# An Antibody on the Helical Face of a Cytochrome c Domain

## The target and its site

The target was a cytochrome c domain-containing protein from Flavobacteriia. Proteins of this family typically hold haem through a CXXCH motif, present here as CLSCH.

Target sequence: MKTKLTTLAFIFLTLIWTSCSDSDNDEITPDPPPTSGDVTYTNSIKSIVSGNCLSCHGSSPTNGAPMSLTTYTMVKDAALNRGLITLVENGTMPKDGSLSTAQKKAFSDWKSDGYLE

The site combined helical residues, among them T73, K76, D77, L80, N81, R82, T86, L87 and K111, with loop residues such as P61, P66, M67 and S68. It therefore offered greasy patches, exposed prolines and charges of both signs.

The binder was an antibody Fv, numbered sequentially along each chain.

Starting design, heavy chain then light chain: VH: EVQLVESGGGLVQPGGSLRLSCAASGFTLSDYYMHWVRQAPGKGLEWVGWINAGSSGTNYADSVKGRFTISADTSKNTAYLQMNSLRAEDTAVYYCARDGYTSSPTTISSREDTYWGQGTLVTVSS VL: DIQMTQSPSSLSASVGDRVTITCRASQDIDHFLAWYQQKPGKAPKLLIYSADNLKSGVPSRFSGSGSGTDFTLTISSLQPEDFATYYCQQQLLYPWTFGQGTKVEIK

Backbone model:
Amino acid sequence: MKTKLTTLAFIFLTLIWTSCSDSDNDEITPDPPPTSGDVTYTNSIKSIVSGNCLSCHGSSPTNGAPMSLTTYTMVKDAALNRGLITLVENGTMPKDGSLSTAQKKAFSDWKSDGYLE
Amino acid sequence: EVQLVESGGGLVQPGGSLRLSCAASGFTLSDYYMHWVRQAPGKGLEWVGWINAGSSGTNYADSVKGRFTISADTSKNTAYLQMNSLRAEDTAVYYCARDGYTSSPTTISSREDTYWGQGTLVTVSS
Amino acid sequence: DIQMTQSPSSLSASVGDRVTITCRASQDIDHFLAWYQQKPGKAPKLLIYSADNLKSGVPSRFSGSGSGTDFTLTISSLQPEDFATYYCQQQLLYPWTFGQGTKVEIK
Repeated sequence: MKTKLTTLAFIFLTLIWTSCSDSDNDEITPDPPPTSGDVTYTNSIKSIVSGNCLSCHGSSPTNGAPMSLTTYTMVKDAALNRGLITLVENGTMPKDGSLSTAQKKAFSDWKSDGYLE
Repeated sequence: EVQLVESGGGLVQPGGSLRLSCAASGFTLSDYYMHWVRQAPGKGLEWVGWINAGSSGTNYADSVKGRFTISADTSKNTAYLQMNSLRAEDTAVYYCARDGYTSSPTTISSREDTYWGQGTLVTVSS
Repeated sequence: DIQMTQSPSSLSASVGDRVTITCRASQDIDHFLAWYQQKPGKAPKLLIYSADNLKSGVPSRFSGSGSGTDFTLTISSLQPEDFATYYCQQQLLYPWTFGQGTKVEIK
């Protein structure tokens, strides 16, 4: 069991690493440059909010949630004025789960791109 | 012109009850969040709670939860703070404040639009 | 709860002096901070919203700066009517919390 770790261990520099194999050790292919392409409410933020936030922030807010997040304007207003993105990035929201790193990045990119609809 | 006028303060014994009113004019109460904030004599400001006057949603500070109830009557454009089981430490000037954040689904809020009333004194003493 | 710590608790300054009041949050509150002025027997008045935006009608000698955890209110040339207590307030999370206040005395 411990001796089979080699195939699994690839592994492990997966945080910063890297590779496989059976092989000449691999060059790690360079990641493409990050893109800051247009993140919009429609193409990204709406689905994240719908999948993660509307149990409490629906049309009739529950669990002490102060506002609805059912429209672009509501989500933009919460980002501008009620700390939505700050609370998402620091993990305070959602209360009943977590967003992925990619989902959190979508919020920060949406902010950087100007809160586009 | 936006105005908030608190009333209903006075002297009350420990364990007693009192209802404060916040009469609003110059805006439609149901479009805004209303807050109660108190200040004990010679002390700083303490947030008590809020109401979304359009939805009737509320939130309270732990120090008052279960004893205080915030409500609104949109037909009278007035918010209320019902205070029960009063204690000496509830002695304060009570302010109502309009939050610049709106509950409108179509409006982007302006934090600049925050307004406070002049306050009403509640004294809890034997 | 987010604790707000103001400094100094009081100060004395002469008319025309530059006055600086600081506010520190116990966690990152981004720009969700307000500054208030309160004169004796009166309600607080909003001066600065969202850390650095001047409320309409507030004299331009007032300014705010900072983000994250460290914030500053500056009065560039103190006037006699600026005698008051100043409070910062975070508006990121409930309960909303205030600094303990800074009393400014004109000497």

Every structure and every outcome below was computed by a model; none was measured in a laboratory.

At the start, heavy-chain Y33 and W50 sat on target P66, CDR-H3 lay along the helix around D77 and N81, and the light chain covered L80 to L87.

## CDR-H3 and its neighbours

Step 1 combined heavy-chain T107->V and R111->P with light-chain L93->P. Predicted binding was greatly reduced, and the starting design remained the incumbent. T107 had lightly touched target T73 and D77, the R111 side chain had hydrogen-bonded to the backbone of N81, and L93 had packed against L87. The model could not place the variant reliably, so its new contacts are unknown. Proline can't supply arginine's side-chain hydrogen bond, which may have contributed.

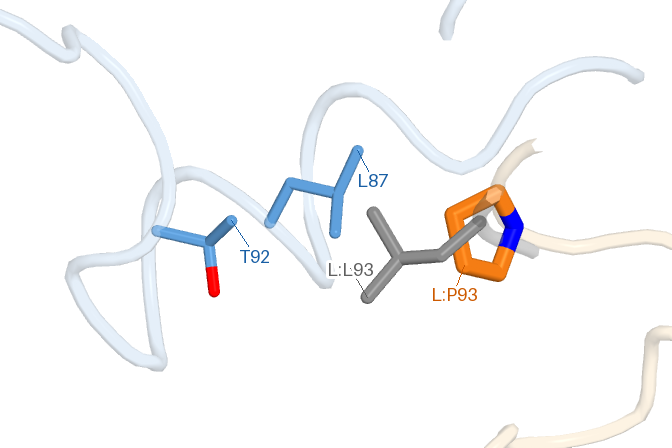
Light-chain L93->P near target L87 and T92, with the variant laid onto the earlier pose; old side chain gray, new one orange, target residues blue. The close-ups each come from a single predicted structure, whose polar contacts are dashed; the discussion ignores those that don't recur across predictions.

Step 2 made three heavy-chain replacements, N52->S, N59->G and Y101->Q. Predicted binding was improved, and this became the incumbent. N52 and N59 had made only slight contact with target P66 and G64; S52 and G59 made none that lasted. Y101 had packed against M67, D77, N81 and R82, whereas Q101 only grazed R82. Elsewhere, the P105 backbone gained a hydrogen bond to T73, S109 gained one to N81, and R111 packed against R82. These gains may have outweighed the losses, but the contacts don't settle it.

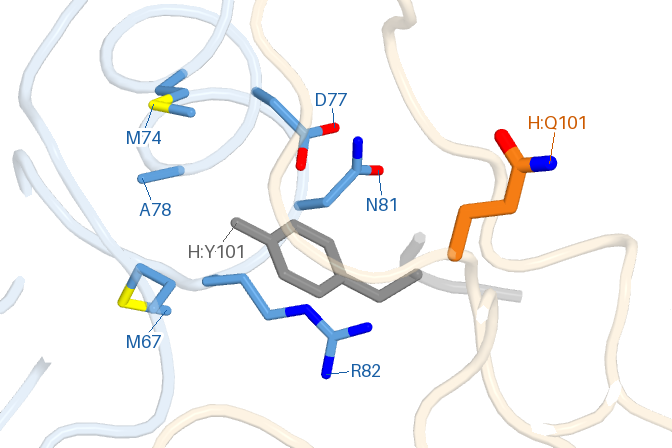
Heavy-chain Y101->Q, with target M67, D77, N81 and R82 among the residues drawn.

Step 3 applied heavy-chain Q101->Y, S103->N and R111->L. Predicted binding was improved again, and all three were carried forward. Y101 recovered its packing against target M67, D77, N81 and R82. N103 kept S103's contact with M67 but not those with M74 and S68. L111 still packed against N81, without R111's hydrogen bond. S109 also lost its hydrogen bonds to N81. One plausible benefit was removing a positive charge from beside R82, though the three replacements can't be separated.

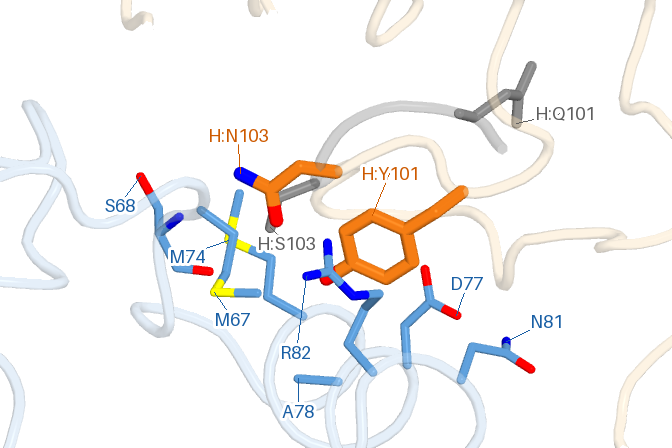
Heavy-chain Q101->Y and S103->N, with target M67, S68, D77, N81 and R82 among the residues drawn.

Step 4 tried heavy-chain Y101->F, T106->H and S109->K. Predicted binding was far weaker, so the incumbent stood. F101 kept its packing against target M67, D77 and R82 but lost N81, and H106 lost a faint contact with T73. S109 had hydrogen-bonded to D77 through both backbone and side chain; K109 merely skimmed D77 and N81. Losing those hydrogen bonds is a likely contributor, one that lysine's opposite charge to D77 apparently did not offset.

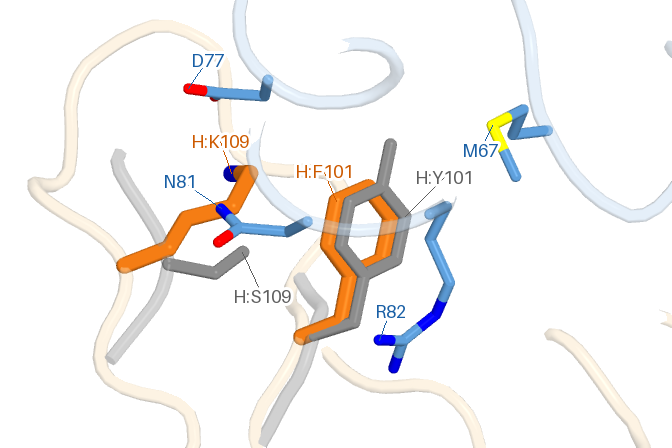
Heavy-chain Y101->F and S109->K near target M67, D77, N81 and R82, with the old binder laid onto the new pose.

## Where CDR-H3 meets the light chain

Step 5 paired heavy-chain T107->V and L111->V with light-chain F32->Y. Predicted binding was essentially unchanged, and the incumbent was kept. V107 repeated T107's light touch on target T73 and D77, and V111 still packed against N81. Y32 gave up F32's packing against L80 and R82, kept N81 and G83, and gained a side-chain hydrogen bond to the backbone of A79. That polar gain may have balanced the lost packing.

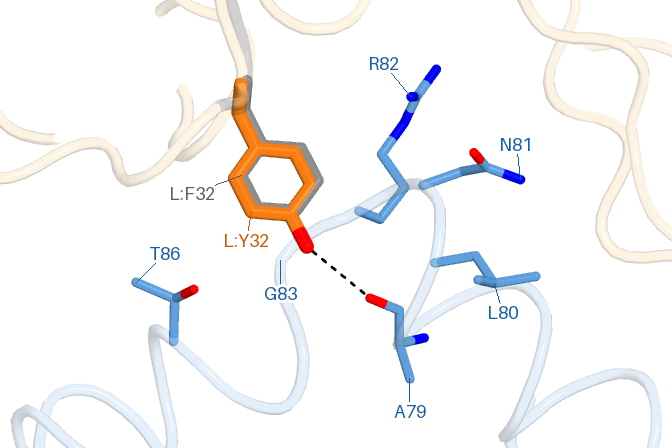
Light-chain F32->Y, with target A79, L80, N81, R82 and G83 among the residues drawn.

Step 6 brought in heavy-chain I108->N and S109->D with light-chain Y94->L. Predicted binding dropped sharply, and the incumbent was retained. I108 had packed against target T73, K76, D77 and L80, S109 had hydrogen-bonded to D77, and Y94 had packed against P66 and hydrogen-bonded to R82. No trustworthy placement emerged for the variant. D109 would bring a negative charge beside D77, a plausible source of repulsion.

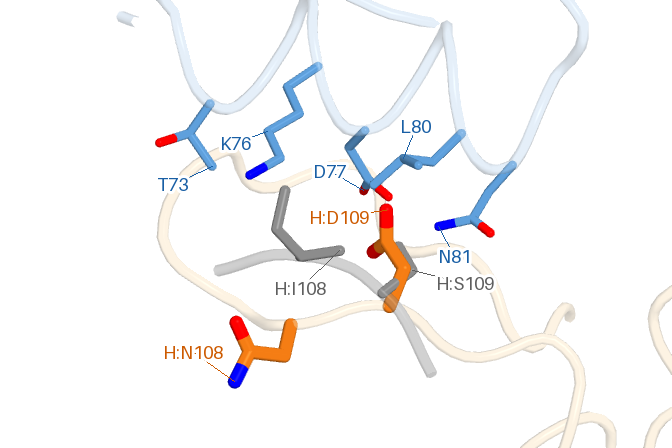
Heavy-chain I108->N and S109->D near target T73, K76, D77, L80 and N81, with the variant laid onto the earlier pose.

Step 7 joined heavy-chain P105->L to light-chain D30->Y, L92->V and Y94->H. Predicted binding was much reduced, leaving the incumbent in place. P105 had packed against target M74 and bonded to T73 through its backbone; D30 had hydrogen-bonded to T86; L92 had packed against G83, T86 and L87; Y94 had served P66 and R82. The variant's position was too uncertain to read. Disturbing four contacting residues together may have been costly, but no single culprit can be named.

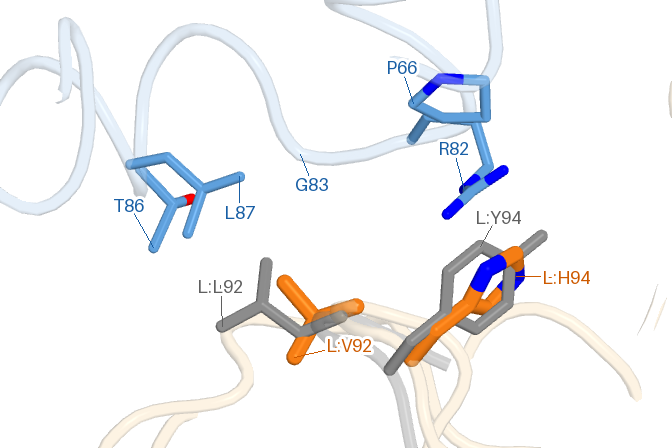
Light-chain L92->V and Y94->H near target P66, R82, G83, T86 and L87, with the variant laid onto the earlier pose.

Step 8 introduced heavy-chain N103->W, T107->N and L111->H, plus light-chain Y94->R. Predicted binding was far weaker, and the incumbent stayed. N103 had packed against target M67, T107 had lightly met T73 and D77, L111 had covered N81, and Y94 had bridged P66 and R82. The model gave no dependable arrangement of the replacements. R94 would place like charge near R82, which may have hurt.

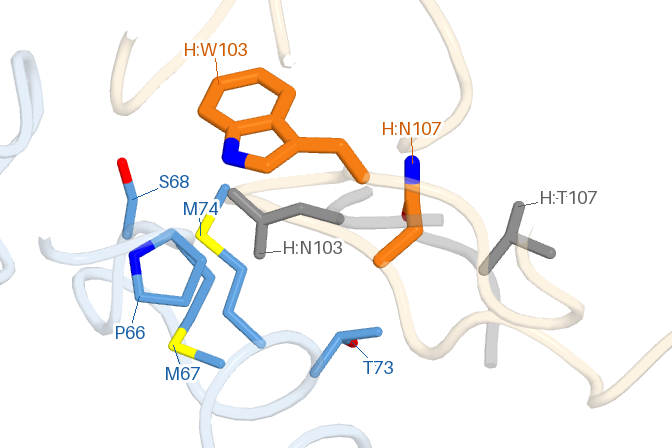
Heavy-chain N103->W and T107->N near target P66, M67, S68, T73 and M74, with the variant laid onto the earlier pose.

Step 9 changed heavy-chain Y101->D, T106->Y and T107->N. Predicted binding suffered a large loss, and the incumbent held. Y101 had packed against target M67, D77, N81 and R82, while T106 and T107 had made only marginal contacts. The new contacts could not be resolved. An acid at 101 would sit near D77, so repulsion is possible, although R82 is also close.

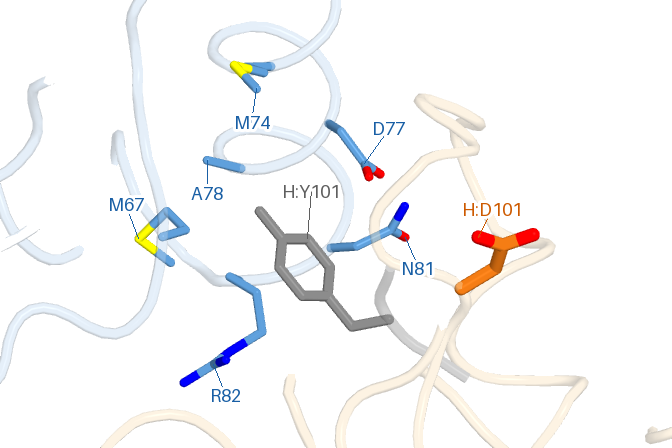
Heavy-chain Y101->D, with target M67, D77, N81 and R82 among the residues drawn and the variant laid onto the earlier pose.

Step 10 tested heavy-chain W50->I and N103->F with light-chain H31->L. Predicted binding was reduced, though less drastically than in step 9, and the incumbent was kept. I50 still packed against target P66, but Y33 no longer did. F103 exchanged M67 for M74, L31 lost a slight contact with L80, and the P105 backbone lost its hydrogen bond to T73. S55 gained packing against P61. Isoleucine's smaller, non-aromatic side chain may have supported the P66 contact less well.

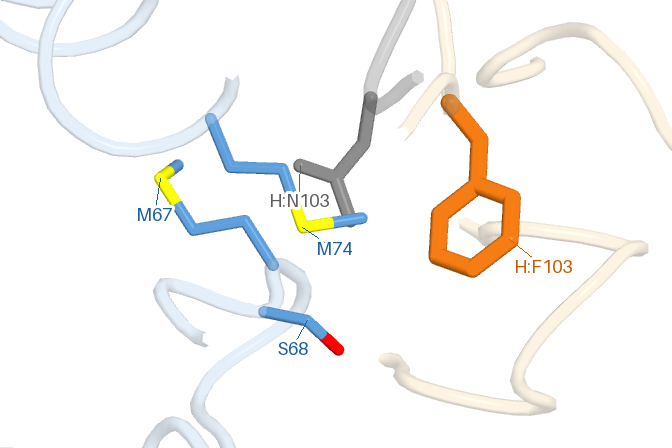
Heavy-chain N103->F near target M67, S68 and M74.

Step 11 combined heavy-chain Y101->E and S109->N with light-chain L92->Q. Predicted binding was far weaker, and the incumbent survived. The step disturbed Y101's broad packing, S109's hydrogen bonds to target D77, and L92's packing against G83, T86 and L87. What replaced them could not be modelled with confidence. Polar Q92 may have suited the greasy L87 poorly.

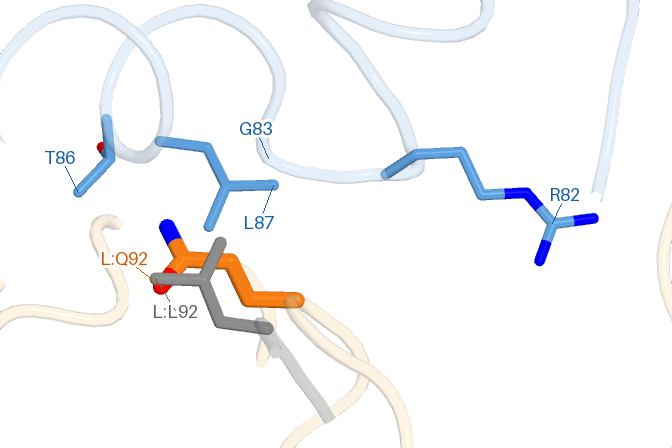
Light-chain L92->Q near target R82, G83, T86 and L87.

Step 12 made heavy-chain I108->R, S109->T and L111->M. Predicted binding was again greatly reduced, with no change of incumbent. I108 had packed against target T73, K76, D77 and L80, S109 had bonded to D77, and L111 had packed against N81. The variant had no reliable modelled contacts. R108 would bring a positive charge near K76, a possible penalty even with D77 nearby.

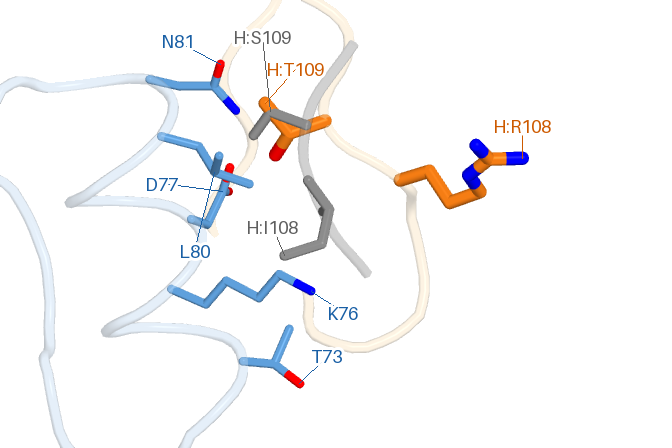
Heavy-chain I108->R and S109->T near target T73, K76, D77, L80 and N81, with the variant laid onto the earlier pose.

Step 13 put together heavy-chain T102->L and S104->E with light-chain D30->K and F32->V. Predicted binding was far weaker, and the incumbent remained. T102 had no steady contact and S104 only a weak one with target T73 and M74, but D30 had hydrogen-bonded to T86 and F32 had packed against L80, N81, R82 and G83. The variant could not be positioned securely. K30 would carry the same charge as nearby K111, which may have counted against it.

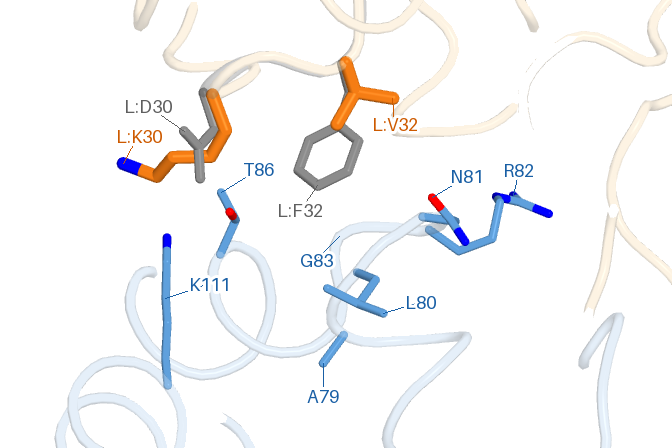
Light-chain D30->K and F32->V, with target L80, N81, R82, T86 and K111 among the residues drawn and the variant laid onto the earlier pose.

## CDR-H2 and the outer loop

Step 14 replaced heavy-chain S52->R, S55->Y, G57->A and T114->Y. Predicted binding was improved, and the design became the incumbent. None of the four original residues had steady target contact. Y55 now packed against target P61, while R52, A57 and Y114 still reached nothing. N103 gained packing against S68, but Y101 lost N81 and light-chain L93 lost L87. Tyrosine's aromatic ring against a proline is a plausible source of the gain, though the other three replacements came with it.

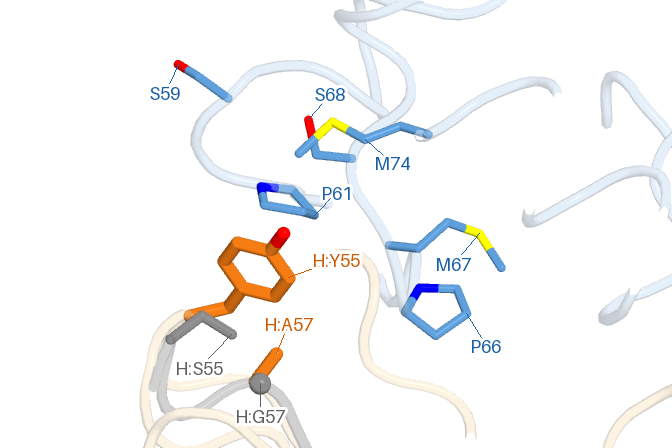
Heavy-chain S55->Y and G57->A, with target S59, P61, P66 and S68 among the residues drawn.

This last incumbent was the best design overall, with predicted binding far stronger than at the start.

Final design, heavy chain then light chain: VH: EVQLVESGGGLVQPGGSLRLSCAASGFTLSDYYMHWVRQAPGKGLEWVGWIRAGYSATGYADSVKGRFTISADTSKNTAYLQMNSLRAEDTAVYYCARDGYTNSPTTISSLEDYYWGQGTLVTVSS VL: DIQMTQSPSSLSASVGDRVTITCRASQDIDHFLAWYQQKPGKAPKLLIYSADNLKSGVPSRFSGSGSGTDFTLTISSLQPEDFATYYCQQQLLYPWTFGQGTKVEIK

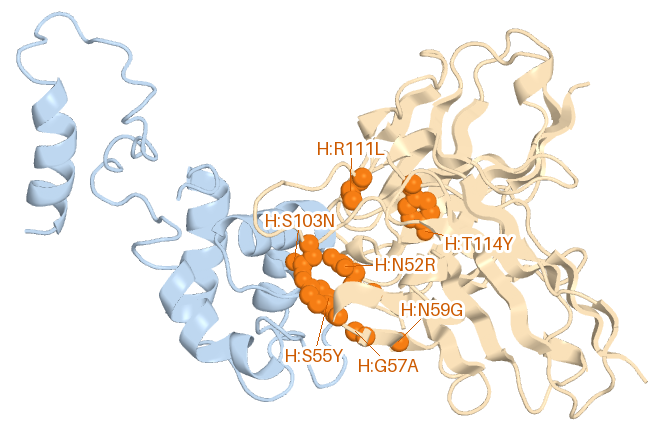
The whole final complex, target pale blue and binder pale orange, with side chains that differ from the start as orange spheres.

## What this target wants from a binder

The predictions favor aromatic side chains over the prolines: heavy-chain Y33 and W50 at target P66, and Y55 at P61. Along the helix, they favor a small serine at heavy-chain 109, hydrogen-bonded to D77; K, D, N and T there all appeared in much weaker combinations. Beside it, greasy I108 covers T73, K76, D77 and L80, and position 111 accepted L or V against N81. Y101 gives broad packing in the final design, yet Q101 also featured in an improved one, so tyrosine is favored rather than proven essential.

On the light chain, the predictions favor an aromatic at 32 (F or Y), leucine at 92 near L87, tyrosine at 94 against P66, and acidic D30, which pairs with T86 and K111.

The patterns to avoid are acids near D77, added positive charge near K76, R82 or K111, and proline at heavy-chain 111 or light-chain 93. These cautions remain tentative, because every replacement was tested alongside others.